# Substitutions in an antibody Fv against UPF0235 protein ENJ00_10210

An arginine on a helix near the C terminus marked the site examined here on UPF0235 protein ENJ00_10210, from Planctomycetota. Both domains of the starting antibody Fv met at this residue, VH through a tryptophan ring and VL through a phenylalanine ring and a backbone hydrogen bond. Nothing was measured at the bench: all structures and effects on binding were computed.

Target sequence: MSPIEPTDGGVLIRIKAVPGAKREQIAGRLGDRLKVKVSAPPEAGKANKAICAIIAKQLAVKSAAVEVIKGMSNPEKTIRVLGISAEVARDRLGLGEESA

Starting Fv: VH: QVQLQESGPGLVKPSETLSLTCTVSGFSISNAWLNWIRQPPGKGLEWIGIILPFGITSYNSAVKSRVTISKDTSKNQFSLKLSSVTAADTAVYYCARLDIDLETESIEDYWGQGTLVTVSS VL: DIQMTQSPSSLSASVGDRVTITCRASQSVSYLLNWYQQKPGKAPKLLIYYANKLESGVPSRFSGSGSGTDFTFTISSLQPEDIATYYCQQTYLFPYTFGQGTKLEIK

Structure prediction before any mutation:
């Protein structure tokens, strides 16, 4: 099952967060989730803000278009991204090549 | 103020590896969208590939099996390696930053001057 | 891969003429279409991004329009310094692809 689910007006992205990393990185697919390493500690929504910033920059969308909608206190998160198709999102997140 | 500069051998023998470095000043490459583009003499532009900020690369399908793009943020450099070259790889090679800053709705369009690489015996 | 077909491949026009170049994508690229100018011996220069947005410092005689598969680049009044080859490029999906180019000459 793809980490990317199309929605009306955008996509949902299933994430596995790895907080406290030395370097921020999109680390590929882990099952039905995209593994994202963040430098921010896990506390008080800091990791959530960092993940959204990474995703917004990677997808070339505005920060306001990106929001955690599930898993605010859980490393398994769902991110909503507006204004992008599933096709483009998969491509820019390095997931298009795994779809055979 | 912003400068991208290609460097590397101008002559490469067939079957060997073409290796180029882009040295960047005026911005940090850490979060930039960094491209290689080439142009055979007298022909059109061909996108070779890109390295994105967070470890993702993507390559032109025609060269994907032979190409690697990487970066060294400590030197503010990114590089192109193209293995098993033939005469068809003779081109001017450009490095470029091509990205859009969505917070300010501006675009970054910076190119190196280009370097000719000739593949010949 | 998305193929970009540019028309015409070359054209000659007089100073003051309105010049139109078209670009057709093999599938929708939404509005993620750029236009570049390349003068002989120089790197390409971005003129238009997002199909119709003028890059900073580019003269207002240049414009772009279209979305989806069909795009148009226009020079409203050709100037001698506009002699160049013009390329469209889609940035919707990797691999990014350029059109074949349009060589513009002055009569």
């Amino acid at each position: 099952m793809s980490p990317i689910e199309p929605t009306d007006g955008g996509v949902l992205i299933r994430i596995k967060a790895v907080p406290g990393a030395k370097r921020e990185q999109i680390a590929g697919r882990l099952g039905d989730r995209l593994k994202v390493k963040v430098s921010a500690p896990p506390e008080a929504g800091k990791a959530n803000k960092a993940i959204c910033a990474i995703i917004a920059k990677q997808l070339a969308v505005k920060s306001a278009a990106v929001e955690v909608i599930k898993g605010m206190s859980n490393p398994e998160k769902t991110i909503r991204v507006l204004g992008i198709s599933a096709e483009v999102a998969r491509d820019r997140l390095g997931l298009g090549e795994e779809s055979a | 103020q912003v400068q991208l500069q290609e460097s590397g051998p101008g002559l490469v023998k067939p079957s060997e590896t073409l290796s180029l470095t882009c040295t960047v000043s005026g911005f940090s490459i850490s979060n930039a969208w960094l491209n290689w583009i080439r142009q055979p003499p007298g022909k059109g532009l061909e996108w070779i590939g890109i390295i994105l900020p967070f470890g993702i690369t993507s390559y032109n399908s025609a060269v994907k099996s032979r190409v690697t793009i990487s970066k060294d943020t400590s030197k503010n450099q990114f590089s192109l390696k193209l293995s098993s070259v033939t005469a068809a790889d003779t081109a001017v090679y450009y490095c470029a930053r091509l990205d859009i800053d969505l917070e300010t709705e501006s675009i970054e369009d910076y190119w190196g001057q280009g370097t000719l690489v000739t593949v010949s015996s | 891969d998305i193929q970009m077909t540019q028309s015409p491949s070359s054209l000659s026009a007089s100073v003051g003429d309105r010049v139109t170049i078209t670009c057709r994508a093999s599938q929708s690229v939404s509005y993620l279409l750029n236009w570049y100018q390349q003068k002989p011996g120089k790197a390409p220069k971005l003129l238009i991004y997002y199909a119709n947005k003028l890059e900073s410092g580019v003269p207002s005689r240049f414009s772009g329009s279209g979305s989806g598969t069909d795009f148009t680049f226009t020079i409203s009044s050709l100037q001698p310094e506009d002699i160049a080859t013009y390329y469209c490029q889609q940035t919707y999906l990797f691999p990014y692809t350029f059109g074949q180019g349009t060589k513009l000459e002055i009569k």

Numbering is sequential along each chain and follows no antibody convention. Antibody residues are marked VH or VL, and unmarked residue numbers belong to the target. Each trial made one substitution in the parent sequence, the best design up to that point, and was judged against it.

## Trial 1: VH N31E

VH N31E left predicted binding about the same and was not kept. The asparagine, in CDR-H1, had rested against K57 on a target helix. Glutamate preserved that contact and added a salt bridge to the lysine. Charged groups give up favorable interactions with water when they pair, and this cost may have cancelled the attraction.

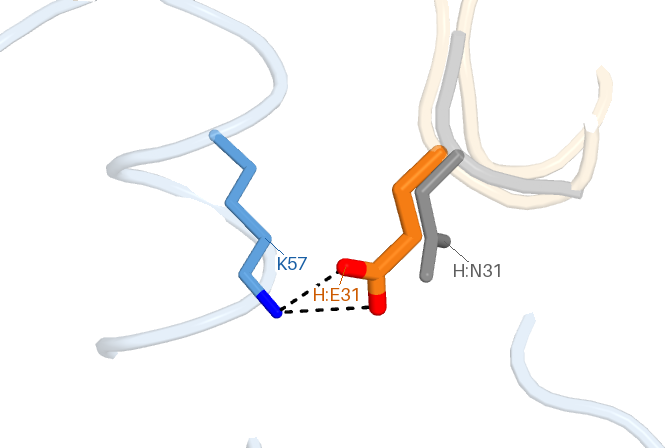
VH N31E beside target K57, with the old side chain in gray, the new one in orange and the target in blue. The close-ups each come from a single predicted structure, whose polar contacts are dashed; a bond that most other predictions lack is treated as absent in the text.

## Trial 2: VL F94S

With VL F94S, the modelled interaction got stronger, and this variant became the parent sequence. The CDR-L3 phenylalanine had lain against target D91 and R92 while its backbone hydrogen-bonded to D91. Serine gave up the ring contacts, kept the backbone bond and added a side-chain hydrogen bond to D91. Elsewhere, VH L52 gained contact with R92, and VH P53 with K57. A small hydroxyl-bearing side chain suits a nearby carboxylate, and removing the ring may also have let the Fv settle closer.

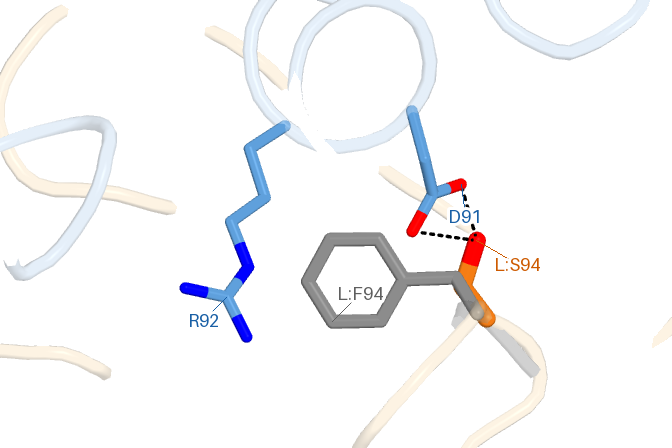
VL F94S with target D91 and R92.

## Trial 3: VL Y92R

VL Y92R made no appreciable difference to the modelled interaction, so the parent sequence stood. Like the tyrosine it replaced in CDR-L3, arginine touched target V88. It also formed a hydrogen bond to S85 and a salt bridge with E87. As in trial 1, a plausible new charge pair brought no predicted benefit.

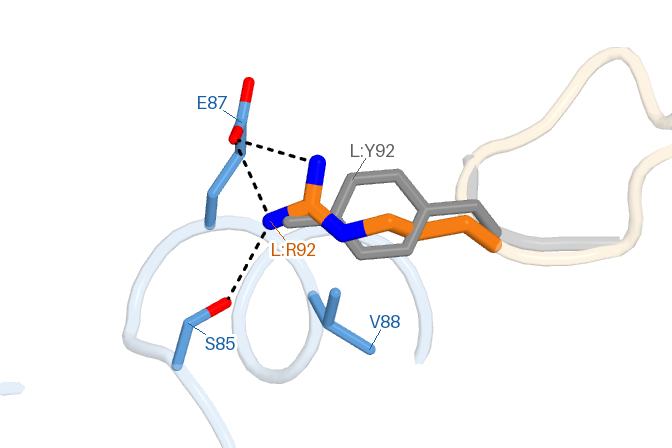
VL Y92R with target S85, E87 and V88.

## Trial 4: VH I56W

VH I56W was predicted to impair binding severely and was discarded. In CDR-H2, isoleucine had fitted against target I26, L93 and G94, a largely nonpolar patch where a strand and a helix meet. Tryptophan retained only the G94 contact, and VH E103 lost its hydrogen bond to the S63 backbone. The rigid indole was probably too large for the patch, disturbing the fit beyond its own loop.

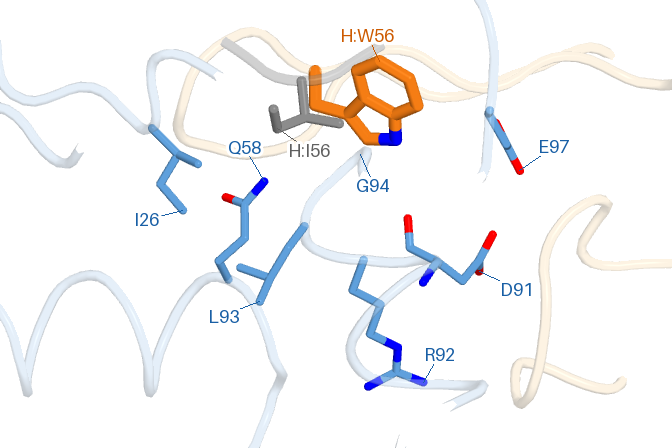
VH I56W among target I26, Q58, D91, R92, L93, G94 and E97.

## Trial 5: VH F54L

The modelled interaction became much stronger with VH F54L, which joined VL S94 in the parent sequence. This CDR-H2 phenylalanine had contacted target E24, Q25, I26, I54, K57 and Q58, with a main-chain hydrogen bond to the I26 backbone. Leucine kept all but the K57 contact, and its backbone gained a hydrogen bond to Q58.

Other residues made new contacts too. VH P53 reached I54 and Q58, and VH W33 hydrogen-bonded to the K57 backbone. Leucine is hydrophobic like phenylalanine but smaller, and it apparently allowed the loop to sit more snugly along the target helix.

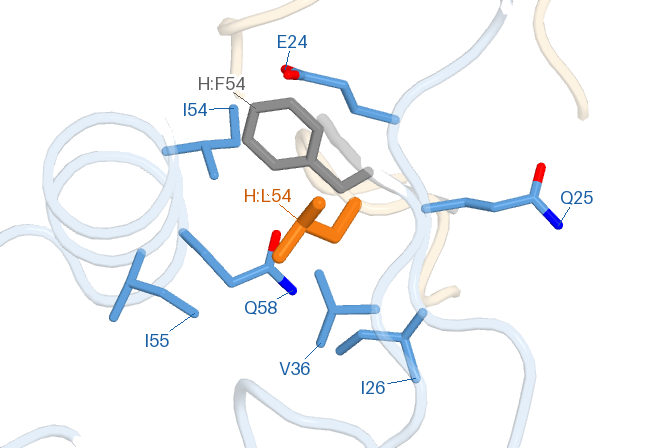
VH F54L among target E24, Q25, I26, V36, I54, I55 and Q58.

## Trial 6: VL Y92Q

Predicted binding was essentially unchanged by VL Y92Q, and tyrosine was retained. In the current parent sequence, the tyrosine hydrogen-bonded to target E87 as well as leaning on V88. Glutamine kept only the V88 contact, which suggested that the bond to E87 contributed little.

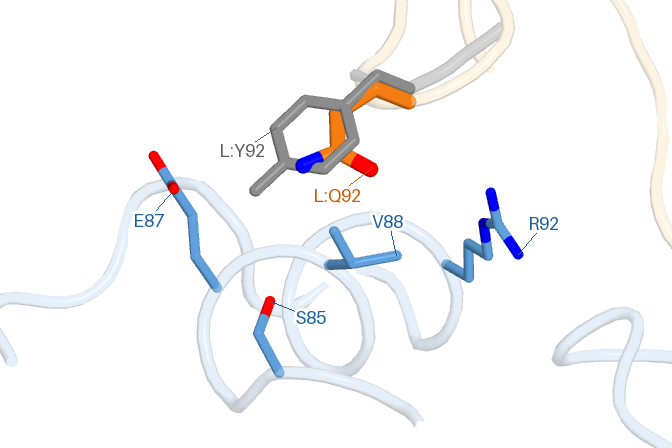
VL Y92Q near target S85, E87, V88 and R92.

## Trial 7: VH L102V

VH L102V had a neutral effect on the modelled interaction and was not adopted. Leucine in CDR-H3 had lain along the target loop at V61 and K62. Valine, shorter by one carbon, touched both residues and A60 as well. This loop seemed not to require the particular shape of leucine.

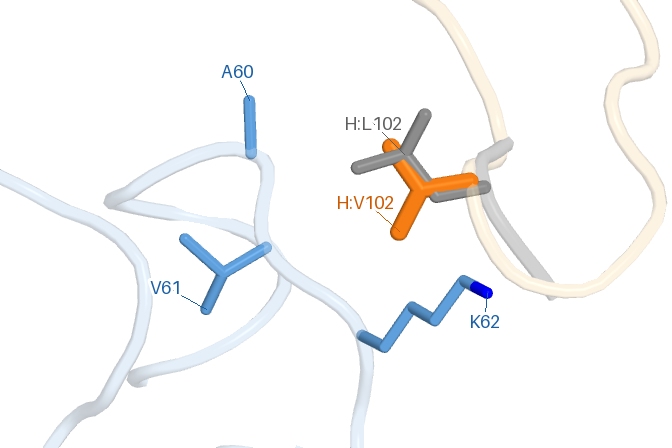
VH L102V beside target A60, V61 and K62.

## Trial 8: VH W33E

VH W33E greatly weakened the modelled interaction and was rejected. The CDR-H1 tryptophan had spread across target Q58, A60 and R92 and donated a hydrogen bond to the K57 backbone. Glutamate replaced all of this with a salt bridge to R92.

Although VL Y96 gained a hydrogen bond to R92, the VL T91 backbone lost its own. VH P53 also parted from I54, and VL Y92 no longer bonded to E87. A complementary charge apparently could not replace a broad ring that spanned separate segments of the target.

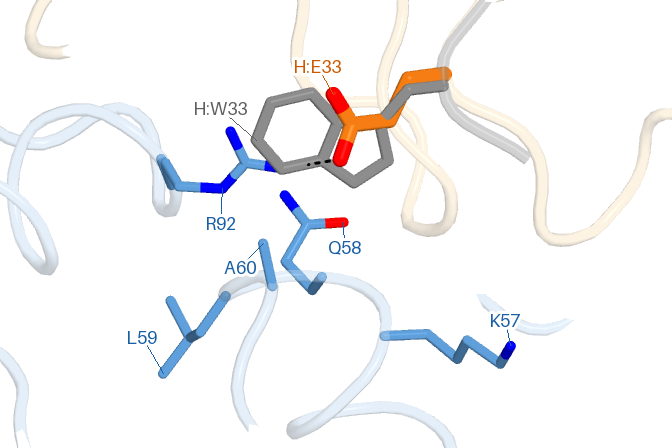
VH W33E with target K57, Q58, L59, A60 and R92.

## Trial 9: VL Y92T

After VL Y92T, predicted binding stayed level, and the parent sequence was unchanged. Threonine lacked the tyrosine's hydrogen bond to target E87 and only grazed V88, D91 and R92. Even close contact with V88 therefore appeared dispensable at this position.

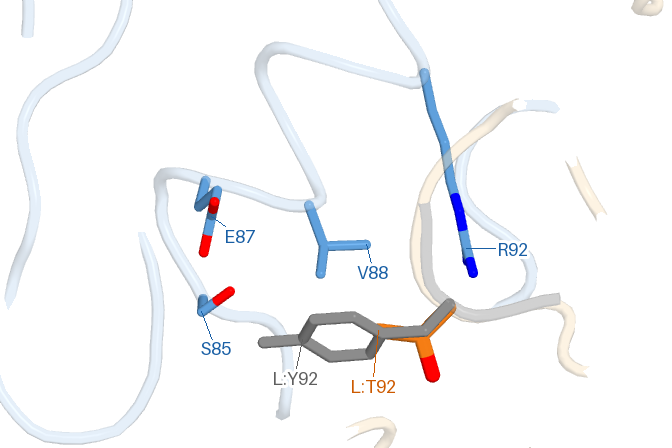
VL Y92T near target S85, E87, V88 and R92.

## Trial 10: VH L102K

VH L102K was predicted neither to improve nor to impair binding, and leucine stayed. Where leucine had met target V61 and K62, lysine met A60, V61 and K62, just as valine had. Its methylene groups probably supplied the nonpolar contact, while its flexibility could have kept the charged tip away from that of K62.

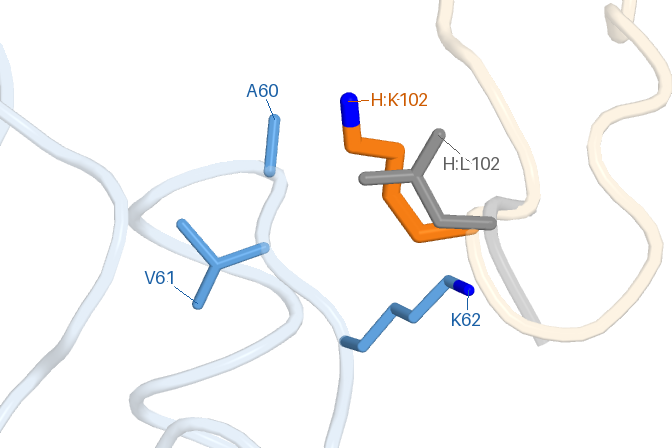
VH L102K beside target A60, V61 and K62.

## Trial 11: VL Y92F

The modelled interaction held steady with VL Y92F, which was not carried forward. Removing the hydroxyl eliminated the hydrogen bond to target E87 but left the ring against V88, further evidence that the bond mattered little. VH R97 also came near the like-charged K57, with no evident net penalty.

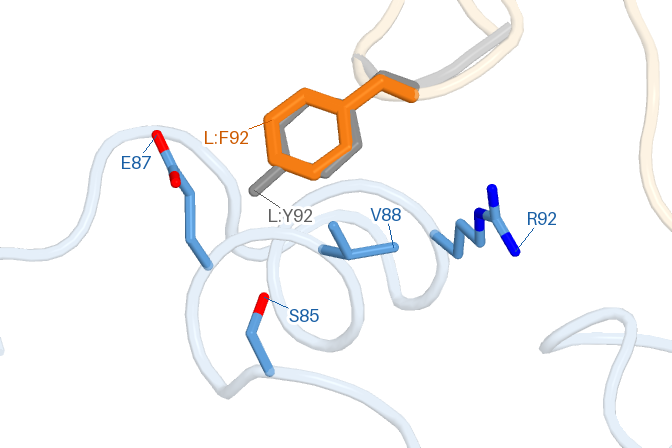
VL Y92F near target S85, E87, V88 and R92.

## Trial 12: VL S94N

VL S94N was predicted to impair binding, so serine remained. Asparagine reproduced serine's backbone and side-chain hydrogen bonds to target D91 and also pressed against that residue. VH R97 again approached K57, but the same approach had been tolerated in trial 11. The contacts gave no clear explanation, although the larger amide may have been harder to accommodate.

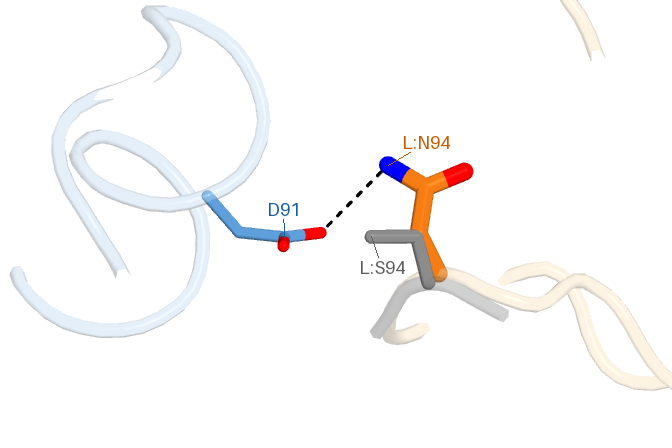
VL S94N beside target D91.

## Trial 13: VH D101Q

With VH D101Q, the modelled interaction got much weaker, and the substitution was dropped. The CDR-H3 aspartate had made no persistent contact with the target, whereas glutamine touched A60. That change did not account for the result. Aspartate may have supported the loop's conformation or supplied a useful negative charge, but neither possibility was established.

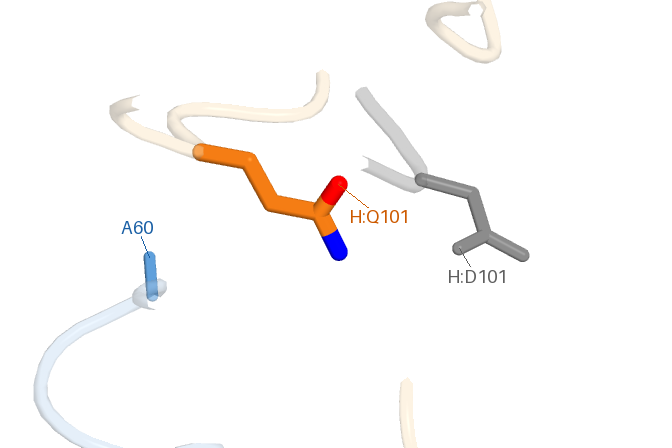
VH D101Q near target A60, with the old binder laid onto the new pose.

## Trial 14: VL S94W

A large loss of predicted binding followed VL S94W, and it was set aside. Tryptophan kept the backbone hydrogen bond to target D91 but exchanged serine's side-chain bond for ring contacts with D91 and R92. This resembled the arrangement of the original phenylalanine and supported the inference that bulk was unfavorable here.

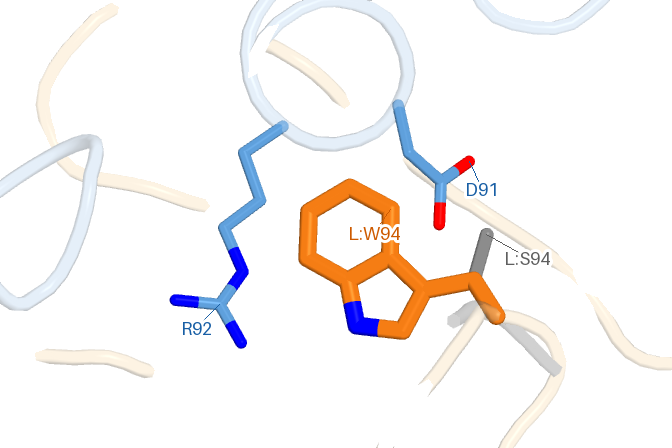
VL S94W with target D91 and R92.

## Trial 15: VL S94K

VL S94K made the modelled interaction far weaker and was not retained. Lysine kept the backbone hydrogen bond to target D91. In place of serine's hydroxyl bond, it lay against D91, bonded to its backbone and formed a salt bridge with its carboxylate. Meanwhile, VH L102 lost contact with V61. Making room for the long side chain may have shifted the Fv at a cost that the local attraction could not repay.

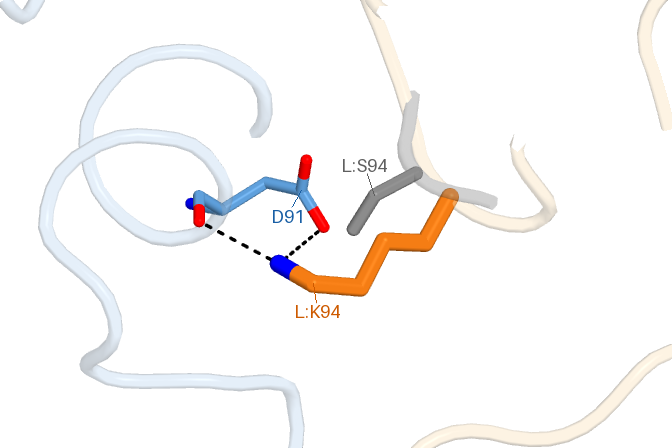
VL S94K beside target D91.

## Trial 16: VH W33F

The modelled interaction weakened with VH W33F, so tryptophan was kept. Phenylalanine only brushed target K57, Q58 and A60, no longer reached R92, and had no ring NH to offer the K57 backbone. The VH P53 contact with I54 and the VL Y92 bond to E87 also disappeared. The penalty was smaller than with glutamate, suggesting that a smaller aromatic ring could fill part of the indole's role.

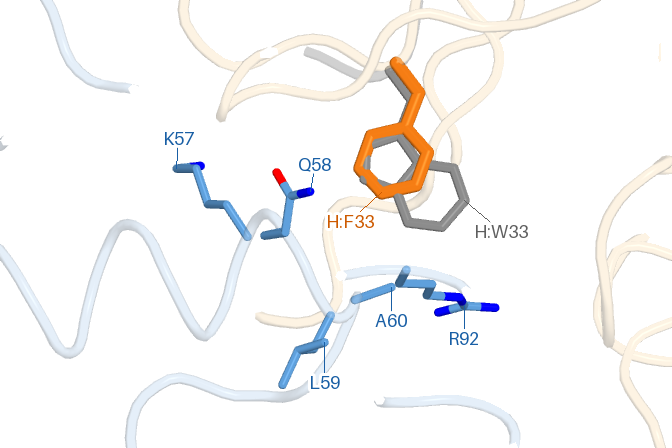
VH W33F with target K57, Q58, L59, A60 and R92.

## Trial 17: VL L32I

VL L32I left the modelled interaction much as it was and did not enter the parent sequence. The CDR-L1 leucine had made only glancing contact with target R92, and isoleucine had no lasting contact at all. The hydrogen bond from VL Y92 to E87 was lost, without apparent consequence.

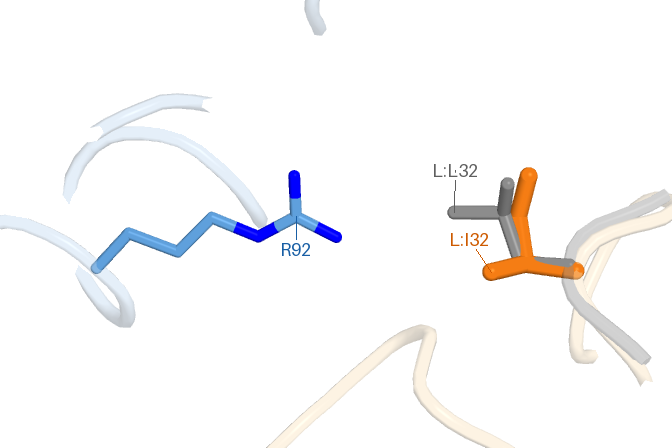
VL L32I near target R92.

## Trial 18: VL L32N

Predicted binding was about the same with VL L32N, and leucine was retained. Asparagine, like leucine, merely skimmed target R92. The tolerance of both polar and nonpolar side chains was consistent with a position at the margin of the interface.

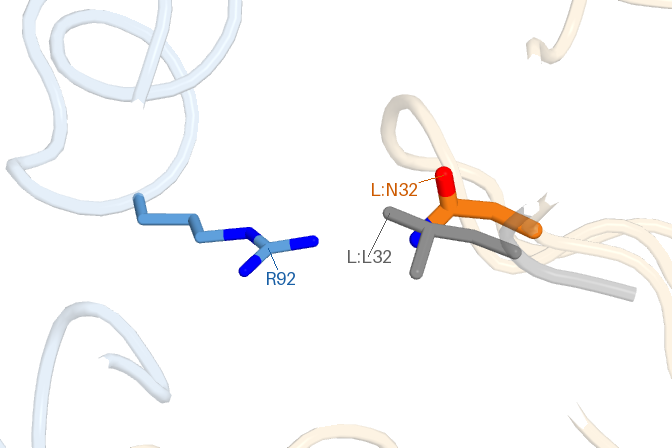
VL L32N near target R92.

## The final design

The best design was the parent sequence established in trial 5, which combined VL F94S and VH F54L. Its modelled interaction was much stronger than that of the starting Fv, and its interface was predicted with confidence.

Final Fv: VH: QVQLQESGPGLVKPSETLSLTCTVSGFSISNAWLNWIRQPPGKGLEWIGIILPLGITSYNSAVKSRVTISKDTSKNQFSLKLSSVTAADTAVYYCARLDIDLETESIEDYWGQGTLVTVSS VL: DIQMTQSPSSLSASVGDRVTITCRASQSVSYLLNWYQQKPGKAPKLLIYYANKLESGVPSRFSGSGSGTDFTFTISSLQPEDIATYYCQQTYLSPYTFGQGTKLEIK

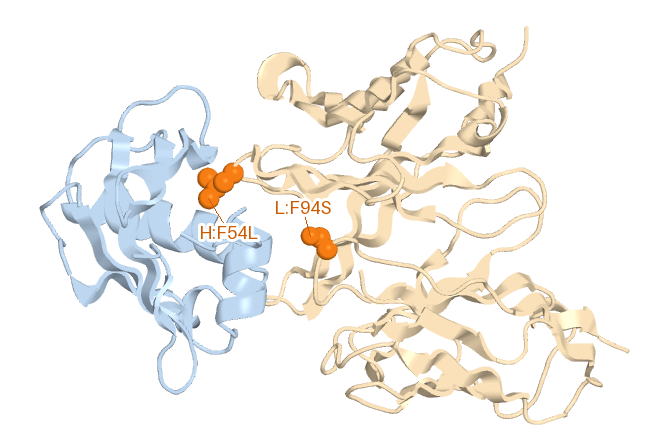
The whole final complex, with the target in pale blue, the binder in pale orange and the side chains changed by VH F54L and VL F94S as orange spheres.

## What the target wants from a binder

In VH, the predictions favored hydrophobic side chains of the appropriate size. Leucine did better than phenylalanine at VH 54, between the target strand at I26 and the helix bearing I54 and Q58. Isoleucine did better than tryptophan at VH 56, against I26, L93 and G94. At VH 33, by contrast, the large tryptophan was preferred, covering Q58, A60 and R92 while bonding to the K57 backbone. Aspartate was strongly favored over glutamine at VH 101 despite having no steady target contact.

In VL, the predictions favored a small polar residue at VL 94, where serine hydrogen-bonded to D91 and outperformed every larger residue tried. The interface also included VH L52 and VH P53 against Q58, VH E103 bonded to S63, the VL T91 backbone bonded to R92, and VL L93 against E87, V88 and D91. These positions were never varied, so their preferences remained unknown. VH 31, VH 102, VL 32 and VL 92 tolerated the substitutions tried without benefiting from them.

The predictions argued against adding bulk at VH 54, VH 56 or VL 94, and against giving up VH W33 or VH D101. They also gave no support to adding salt bridges for their own sake: new pairs with K57 and E87 were neutral, and those with R92 and D91 accompanied large losses in predicted binding.